Scientist: The target is a helix-turn-helix transcriptional regulator from Nitrobacteraceae, or possibly one domain of it: METLDSPESVRAAFSGPMVKTGRPTARPQRVEAIPGQTGRLKALRAAYGYTEAAAFARFLDIPVQTYNPFENGARLSLPVALQIVRRIPGMTLDYLYFGKPDGLPLDVARRLGLLDPPGKRSS

The starting antibody Fv, numbered sequentially along each chain, is: VH: EVKLLESGPGLVAPSESLSITCTISGFSLRWDAVSWIRQPPGKGLEWLGVILPDGFTDFNSLFKSRLSITRDNSKSQVFLEMDSLQTDDTAMYYCAKMVLIGDSDYWGQGTSVTVSS VL: EIVMTQSPKFMSTSIGDRVNITCKATQNVDDFVTWYQQKPGQSPQALIFLASRRYTGVPARFTGSGSGTDFTLTINNVKSEDLADYFCLQQYSSPHTFGSGTKLEIK

Folding the sequences together gives this model.
Amino acid sequence: METLDSPESVRAAFSGPMVKTGRPTARPQRVEAIPGQTGRLKALRAAYGYTEAAAFARFLDIPVQTYNPFENGARLSLPVALQIVRRIPGMTLDYLYFGKPDGLPLDVARRLGLLDPPGKRSS
Amino acid sequence: EVKLLESGPGLVAPSESLSITCTISGFSLRWDAVSWIRQPPGKGLEWLGVILPDGFTDFNSLFKSRLSITRDNSKSQVFLEMDSLQTDDTAMYYCAKMVLIGDSDYWGQGTSVTVSS
Amino acid sequence: EIVMTQSPKFMSTSIGDRVNITCKATQNVDDFVTWYQQKPGQSPQALIFLASRRYTGVPARFTGSGSGTDFTLTINNVKSEDLADYFCLQQYSSPHTFGSGTKLEIK
């Protein structure tokens, strides 16, 4: 039951900061339209030295106001996803949308922290 | 194997300029940022600035008016320039491939710069 | 600019002890905090990235925790080789900023 009607699906879509918890945020947190998307986008840009969203948007040649919503829970648009794939050799839509690392080149997967170090298992 | 090596003048007279070269190997400036950090003797670390893979530079606001970071991708080199040095600019200067995520950070061994008559 | 307030500035401890070093950010930095160890006469070496993840080869007795504004590096079962200065770094917002450092002395 993977539809929006399922309890899991509905809770994920509506699990936001409805309940105040003493958090310091200035506004309610949004539910991620695509689970894990914001974390993957932040990890990706950080892996290429873009610790700020504005710097990554500049690299993608996209206005920062167009890019920022995708790091704040809005569903990643296909045009922006394709631009990321164009500008980062070896990046895949499967990773961006589903977190699947299977098609990533080894050097890209290593940058993202998805592999053990060469010649040594993780300790 | 990722390596970074700083090369600088050692001794600089007050009011003169500093130029340090960071020579890198094992990675590409096209895809990795290089940061500059300094450490005055017996003191903490100060972030100076960064050159991003797309060539954009950013600087610590305290030093912005005196700093320039440039690179030559074909030589695998990054350059730090600092103007109007004073004695409190005496420090160890490092270049680093600093990653927020990944399998490791890499720092050069540093080059010592003394500002003295 | 985001200030990282690190404490304590100095700590003397015994082998086998547990040590906590804290960093407090003036603004939210998510988990974009890196912890560094600097042994005497050496360049800094990264221990922890993304607030809680150990770099390869870092002993399990080093653990990091926190998110948002409050971060802790914990050293369990302190060893003589842990004599060093320790620094936090935020990389959430430019300019990136280090904590002022903690000097750990082993007694």

Colleague: Every structure and binding outcome here is a prediction, with no experimental measurement behind it.

Scientist: Where does the light T56K/S93Y variant land relative to the starting design?

Colleague: Below it in the predictions, so the start remains the current lead. Light Thr56 in CDR-L2 has no stable contact, and light Ser93 in CDR-L3 only grazes target Glu52. The variant has no reliable pose, and such faint contacts don't explain the decline.

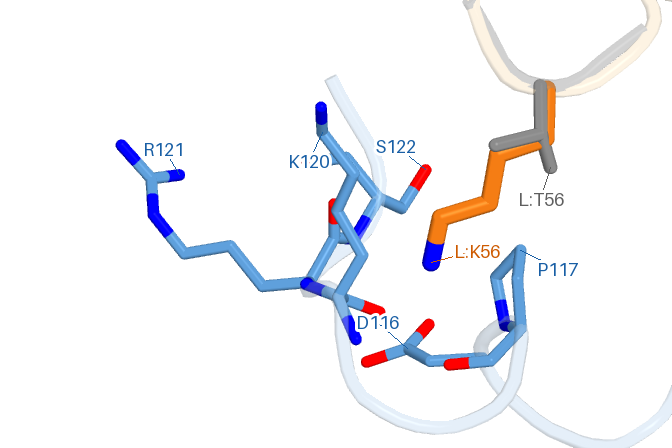
Light T56K on the lead's pose near target Lys120 and Arg121, with the old side chain gray, the new one orange and target residues blue. Here and below, any dashes link polar atoms that lie close in one sampled model; the text follows the consensus of the predictions, so the two can differ.

Scientist: Does heavy R30T/D103T favour binding or disfavour it?

Colleague: Neither, the predictions suggest, so the lead stays. Heavy position 30 in CDR-H1 makes no lasting contact with either side chain. Heavy Asp103 in CDR-H3 packs against target Arg110 and forms a salt bridge with it, whereas threonine only brushes it and the pose moves. That salt bridge seems dispensable.

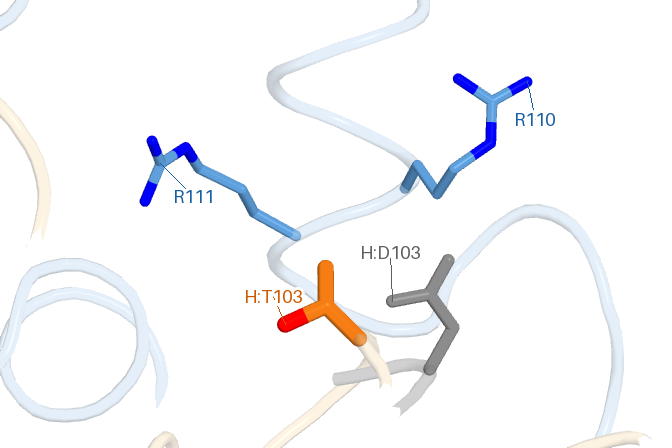
Heavy D103T beside target Arg110 and Arg111.

Scientist: How does light Y92W/S93N change affinity for the target?

Colleague: It probably lowers it a great deal. In CDR-L3, light Tyr92 skims target Thr51 and Glu52, and light Ser93 skims Glu52. The variant cannot be placed with confidence. Larger side chains may crowd this target loop, but neither edit is tested alone.

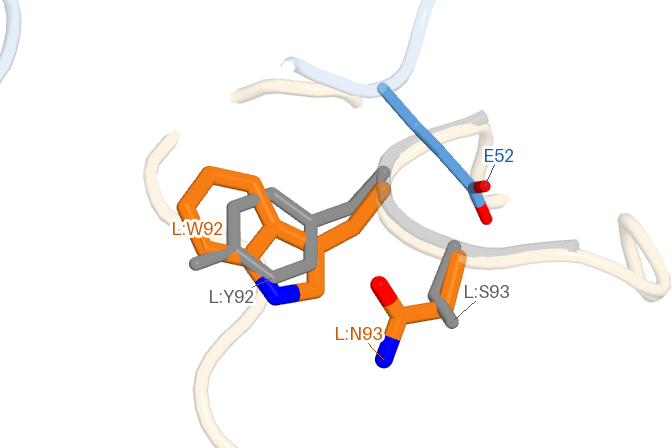
Light Y92W/S93N laid onto the lead's pose, near target Glu52.

Scientist: I need a binder at least as good as the current lead. Does heavy D32R/light F32V clear that bar?

Colleague: No, it is predicted to fall far short. Heavy Asp32 in CDR-H1 forms a salt bridge with target Arg111, and light Phe32 in CDR-L1 rests against target Lys42. No dependable pose emerges. Arginine would bring a positive charge up to Arg111, a plausible problem, while valine offers Lys42 less surface.

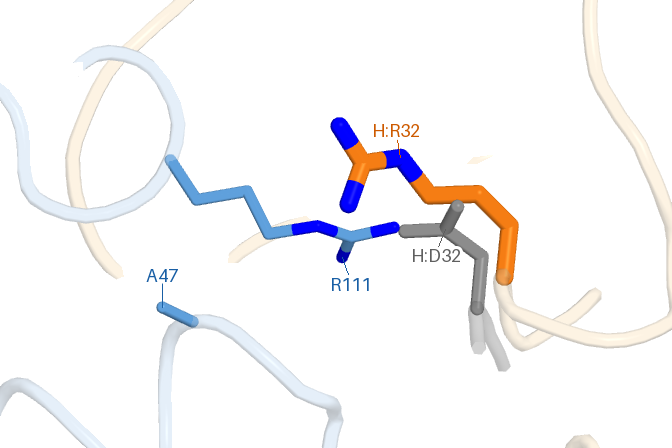
Heavy D32R laid onto the lead's pose, near target Ala47 and Arg111.

Scientist: Does the binder bind the target better with heavy L52V/G102F?

Colleague: No, much worse by prediction, with no trustworthy pose. Heavy Leu52 in CDR-H2 lies against target Tyr50, which the shorter valine may struggle to reach. Heavy Gly102 in CDR-H3 sits lightly against target Arg110, Arg111 and Gly113, where a phenyl ring may not fit.

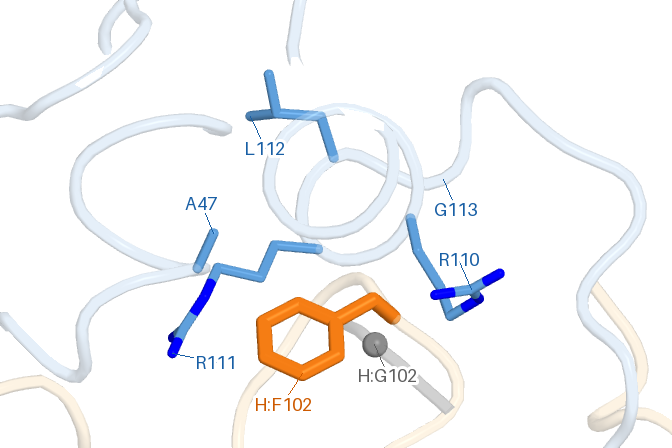
Heavy G102F beside target Ala47 and the stretch from Arg110 to Gly113.

Scientist: Where does heavy D32A/light D30V land relative to the current lead?

Colleague: Far below it, as modelled. Heavy Asp32 pairs with target Arg111, and light Asp30 in CDR-L1 with target Lys42. Neither alanine nor valine can form a salt bridge, and the pose becomes uncertain. Losing two charge pairs is a likely cause, though their shares can't be separated.

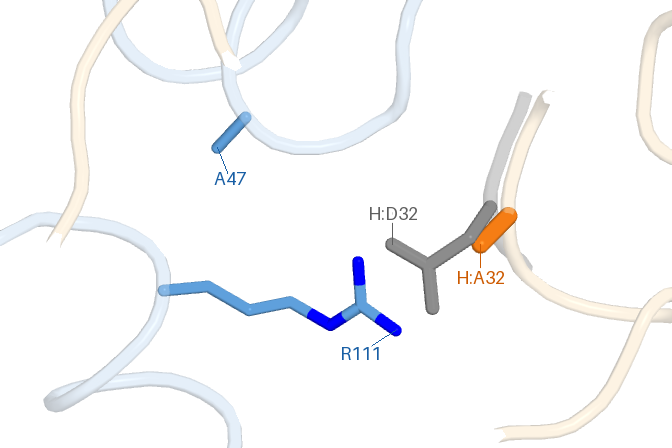
Heavy D32A laid onto the lead's pose, near target Ala47 and Arg111.

Scientist: Does heavy S104R/light F32R favour binding or disfavour it?

Colleague: It strongly favours predicted binding, and this variant becomes the current lead. Heavy Ser104 in CDR-H3 has no regular contact, and its replacement sits near the like-charged target Arg121. Light Arg32 only grazes target Lys42, where phenylalanine packed. Neither change explains the gain.

Elsewhere, heavy Pro53 now packs against target Phe59, heavy Asp54 adds a hydrogen bond to target Tyr50, and heavy Leu100 meets target Gly49. The benefit may come from how the whole interface settles.

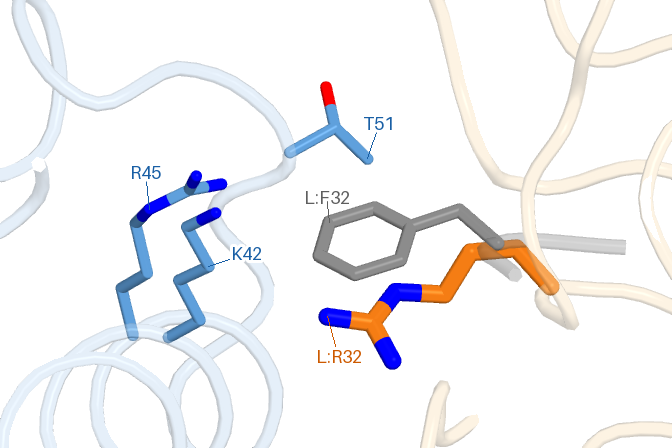
Light F32R near target Lys42, Arg45 and Thr51.

Scientist: How does heavy D32S/I101R change affinity?

Colleague: It probably lowers it sharply, and no clear pose remains. Serine gives up the charge that heavy Asp32 offers target Arg111. Heavy Ile101 in CDR-H3 covers target Ala43, Ala46, Ala47 and Leu112, a nonpolar patch formed by helices, which seems a poor home for a long, charged arginine.

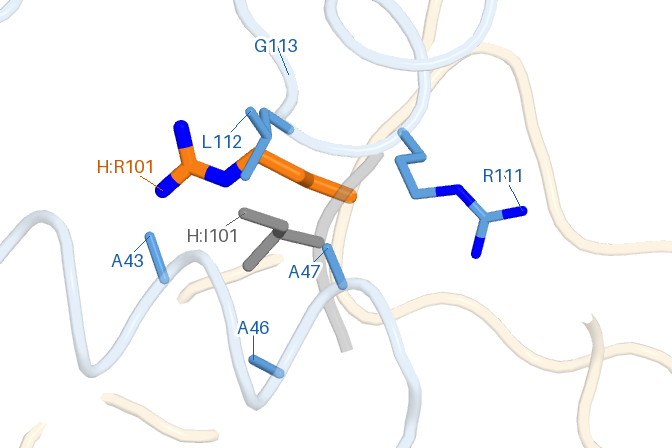
Heavy I101R laid onto the lead's pose, among target Ala43, Ala46, Ala47 and Leu112.

Scientist: Does heavy F56W/Y106W at least match the current lead?

Colleague: No, it is expected to fall well short. Heavy Phe56 in CDR-H2 lies against target Arg58, while heavy Tyr106 in CDR-H3 has no persistent contact. The variant's placement is unreliable. Tryptophan can generally stack with arginine too, so the old contacts give no clear explanation.

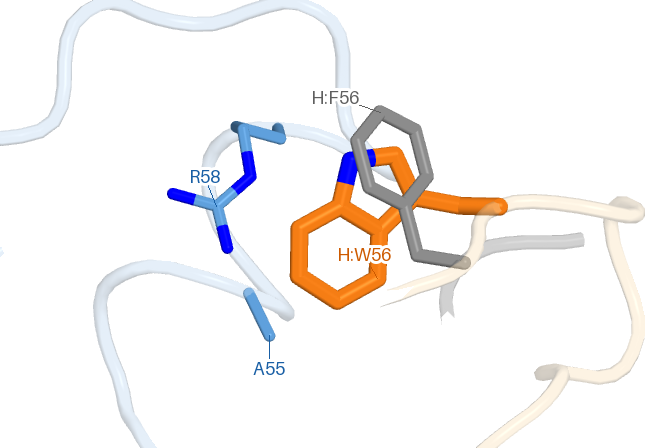
Heavy F56W beside target Ala55 and Arg58.

Scientist: Is binding better with heavy I101E/D103E?

Colleague: No, it is computed to be far worse, without a credible pose. Heavy Asp103 packs against target Arg110, and glutamate keeps its charge while adding length. I suspect heavy Glu101 more, since it would put a carboxylate on the nonpolar patch, but that is an inference.

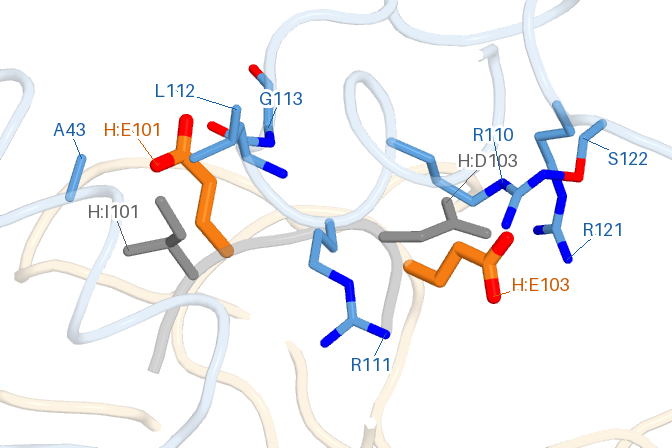
Heavy I101E/D103E laid onto the lead's pose, near target Ala43, Arg110 and Leu112.

Scientist: Where does heavy L52D/light S93Y land?

Colleague: Far below the current lead in the predictions. Aspartate replaces the greasy surface that heavy Leu52 presents to target Tyr50, and tyrosine adds bulk where light Ser93 just reaches target Thr51. With no dependable pose to inspect, either edit could be responsible.

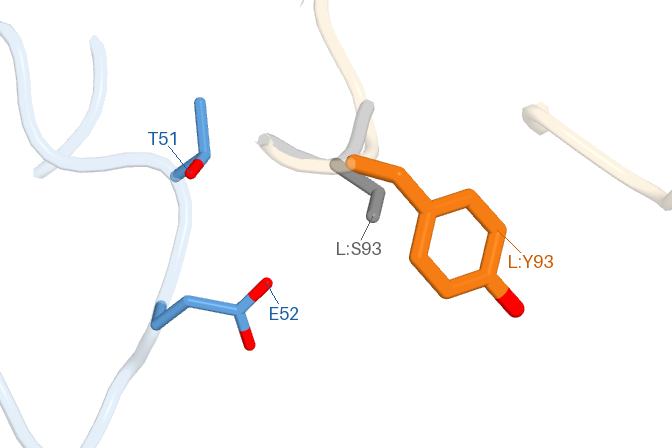
Light S93Y laid onto the lead's pose, near target Thr51 and Glu52.

Scientist: Does light Y55E/Y92N favour binding or disfavour it?

Colleague: It favours it, as modelled, and both edits join the current lead. Light position 55 in CDR-L2 makes no stable contact before or after. Light Tyr92 brushes target Thr51, and asparagine brushes both Thr51 and Glu52.

Nearby, light Ser94 regains a backbone hydrogen bond to target Glu52, and light His96 forms a hydrogen bond to Thr51, although the three contacts gained with the arginine edits disappear. A smaller residue at light 92 may help CDR-L3 settle against this loop, but its effect isn't isolated.

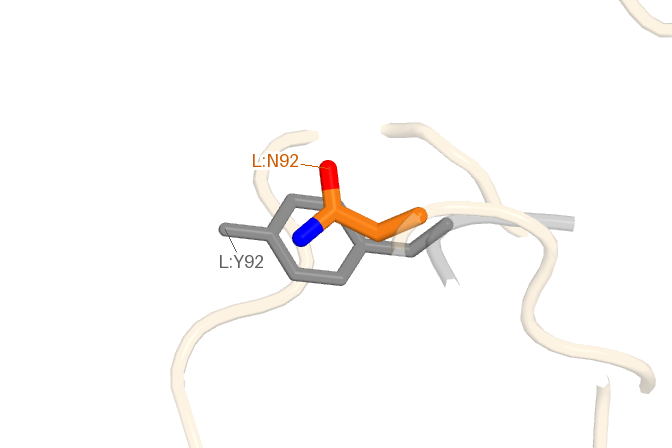
Light Y92N, with no target residue close enough to be drawn.

Scientist: How does heavy L52F/G102F change affinity?

Colleague: It probably lowers it substantially. Heavy Phe52 still meets target Tyr50, and heavy Phe102 presses against target Leu112 and Gly113, which glycine only skimmed. But the pose shifts. Heavy Leu100 gains packing with target Thr51, while light His96 loses its own, and heavy Ile101 loses target Leu112. The added bulk seems to displace useful contacts.

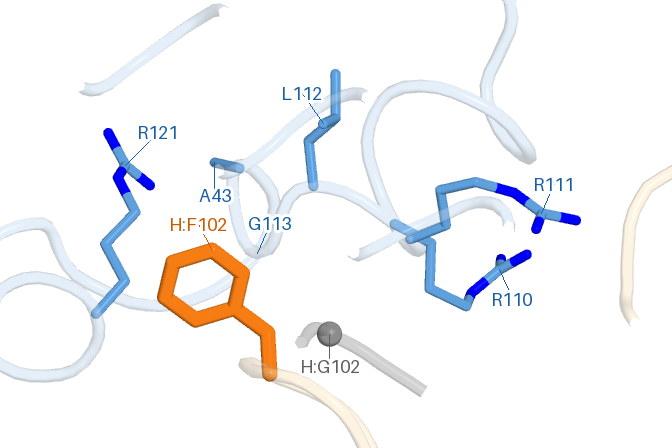
Heavy G102F beside target Arg110, Arg111, Leu112 and Gly113.

Scientist: Is heavy G102L/light R32K at least as good as the current lead?

Colleague: No, it is predicted to be much weaker. Heavy Leu102 packs against target Gly113, while light Lys32 loses arginine's faint contact with target Lys42 and Ala43. The pose moves, and light His96 loses its hydrogen bond to target Thr51. Every variant replacing heavy Gly102 fares badly, which suggests little room there, though each carries a second edit.

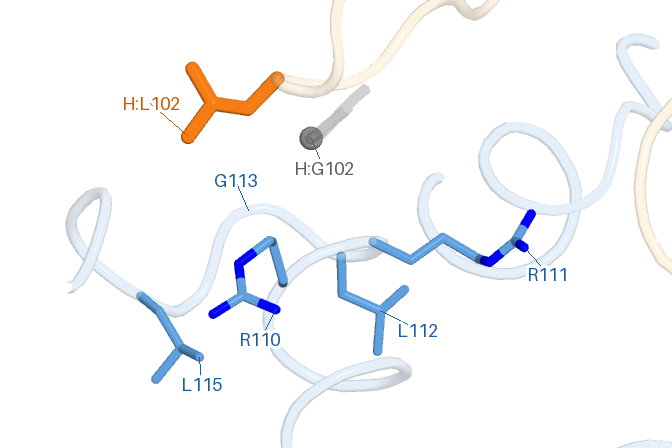
Heavy G102L near target Arg110 to Gly113 and Leu115.

Scientist: Does the binder do better with heavy D54Y/light S94T?

Colleague: No, predicted binding is far worse and the pose is unresolved. Heavy Asp54 in CDR-H2 packs against target Tyr50, makes a backbone hydrogen bond with it, and forms a salt bridge with target Arg58. Tyrosine is bulkier and lacks that charge. Threonine looks the milder change, though its branch could disturb light Ser94's backbone hydrogen bond to target Glu52.

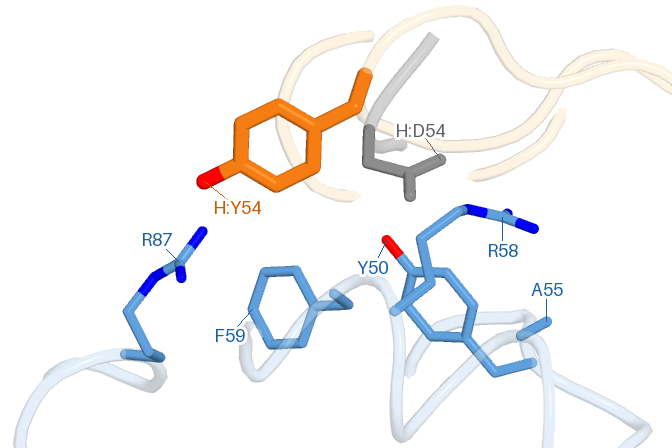
Heavy D54Y laid onto the lead's pose, near target Tyr50, Arg58 and Phe59.

Scientist: Where does heavy L100I/I101V land relative to the current lead?

Colleague: Above it in the predictions, so it becomes the current lead. Heavy Ile100 keeps leucine's contact with target Ala46. Heavy Val101 keeps target Ala43 and Ala46 and trades Leu112 for Ala47. Heavy Asp54 recovers its extra hydrogen bond to target Tyr50 and heavy Asp103 packs against target Arg110, although light His96 loses its hydrogen bond to target Thr51. Compact, branched side chains may fit this alanine-rich helix more snugly.

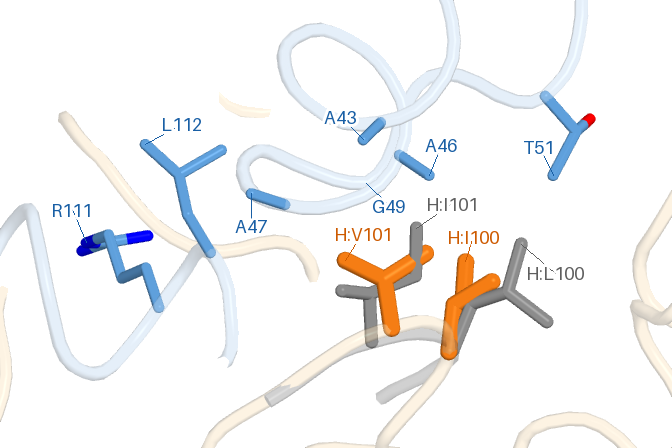
Heavy L100I/I101V beside target Ala43, Ala46, Ala47 and Leu112.

Scientist: Does heavy D54A/light S94R favour binding or disfavour it?

Colleague: It heavily disfavours predicted binding, leaving no reliable pose. Alanine cannot supply heavy Asp54's salt bridge to target Arg58 or any side-chain hydrogen bond to target Tyr50. Arginine at light 94 could in principle pair with target Glu52, but its bulk might upset the backbone hydrogen bond there. Both variants that change heavy 54 also change light 94, so their effects remain entangled.

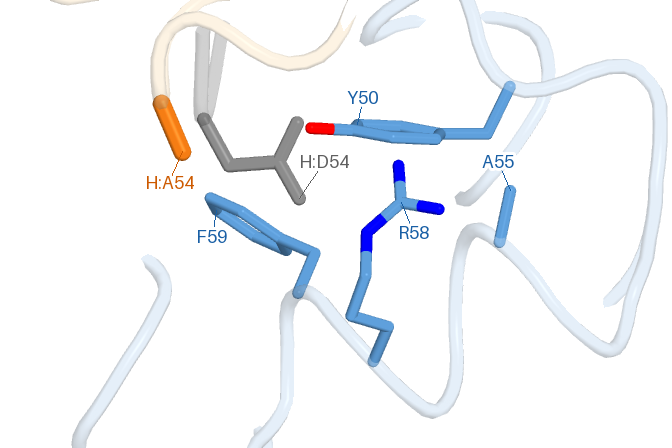
Heavy D54A laid onto the lead's pose, near target Tyr50, Ala55 and Arg58.

Scientist: Which design comes out best overall?

Colleague: The one carrying heavy L100I/I101V/S104R and light F32R/Y55E/Y92N, which is predicted to bind far better than the start and has a confidently modelled interface: VH: EVKLLESGPGLVAPSESLSITCTISGFSLRWDAVSWIRQPPGKGLEWLGVILPDGFTDFNSLFKSRLSITRDNSKSQVFLEMDSLQTDDTAMYYCAKMVIVGDRDYWGQGTSVTVSS VL: EIVMTQSPKFMSTSIGDRVNITCKATQNVDDRVTWYQQKPGQSPQALIFLASRRETGVPARFTGSGSGTDFTLTINNVKSEDLADYFCLQQNSSPHTFGSGTKLEIK

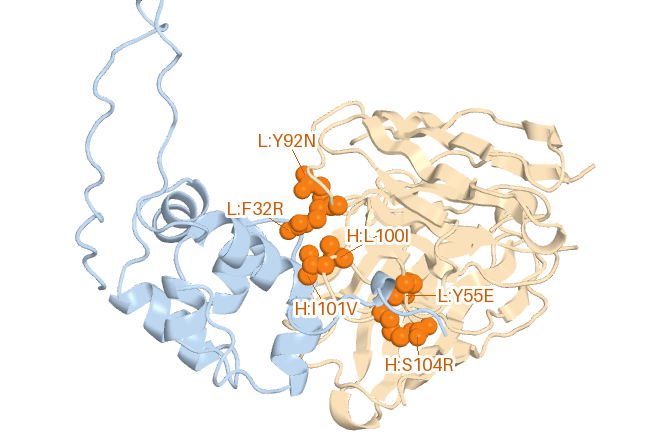
The final complex, with the target pale blue, the binder pale orange and side chains that differ from the start as orange spheres.

Scientist: So what does this target want from a binder?

Colleague: The predictions favour compact nonpolar residues at heavy 100 and 101, against target Ala43, Ala46 and Ala47. They favour glycine at heavy 102, where the final design's backbone hydrogen-bonds to that of target Arg111. Heavy Asp103 does likewise with target Arg110, and its charge appears optional.

They also favour keeping heavy Asp32 opposite target Arg111 and heavy Asp54 by target Tyr50 and Arg58. Heavy Leu52 and Pro53 cover Tyr50, heavy Phe56 lies against Arg58, and heavy Trp31, never varied, packs against target Tyr48, Phe59 and Pro89. On the light chain, Arg32 hydrogen-bonds to the backbone of target Lys42, while Ser94 and His96 hold target Glu52 and Thr51, with small polar residues favoured at light 92 to 94.

The predictions argue against charge at heavy 101, bulk at heavy 102 or light 93, and removing the aspartates at heavy 32 and 54. Because every variant combines two edits, each of these preferences is an inference.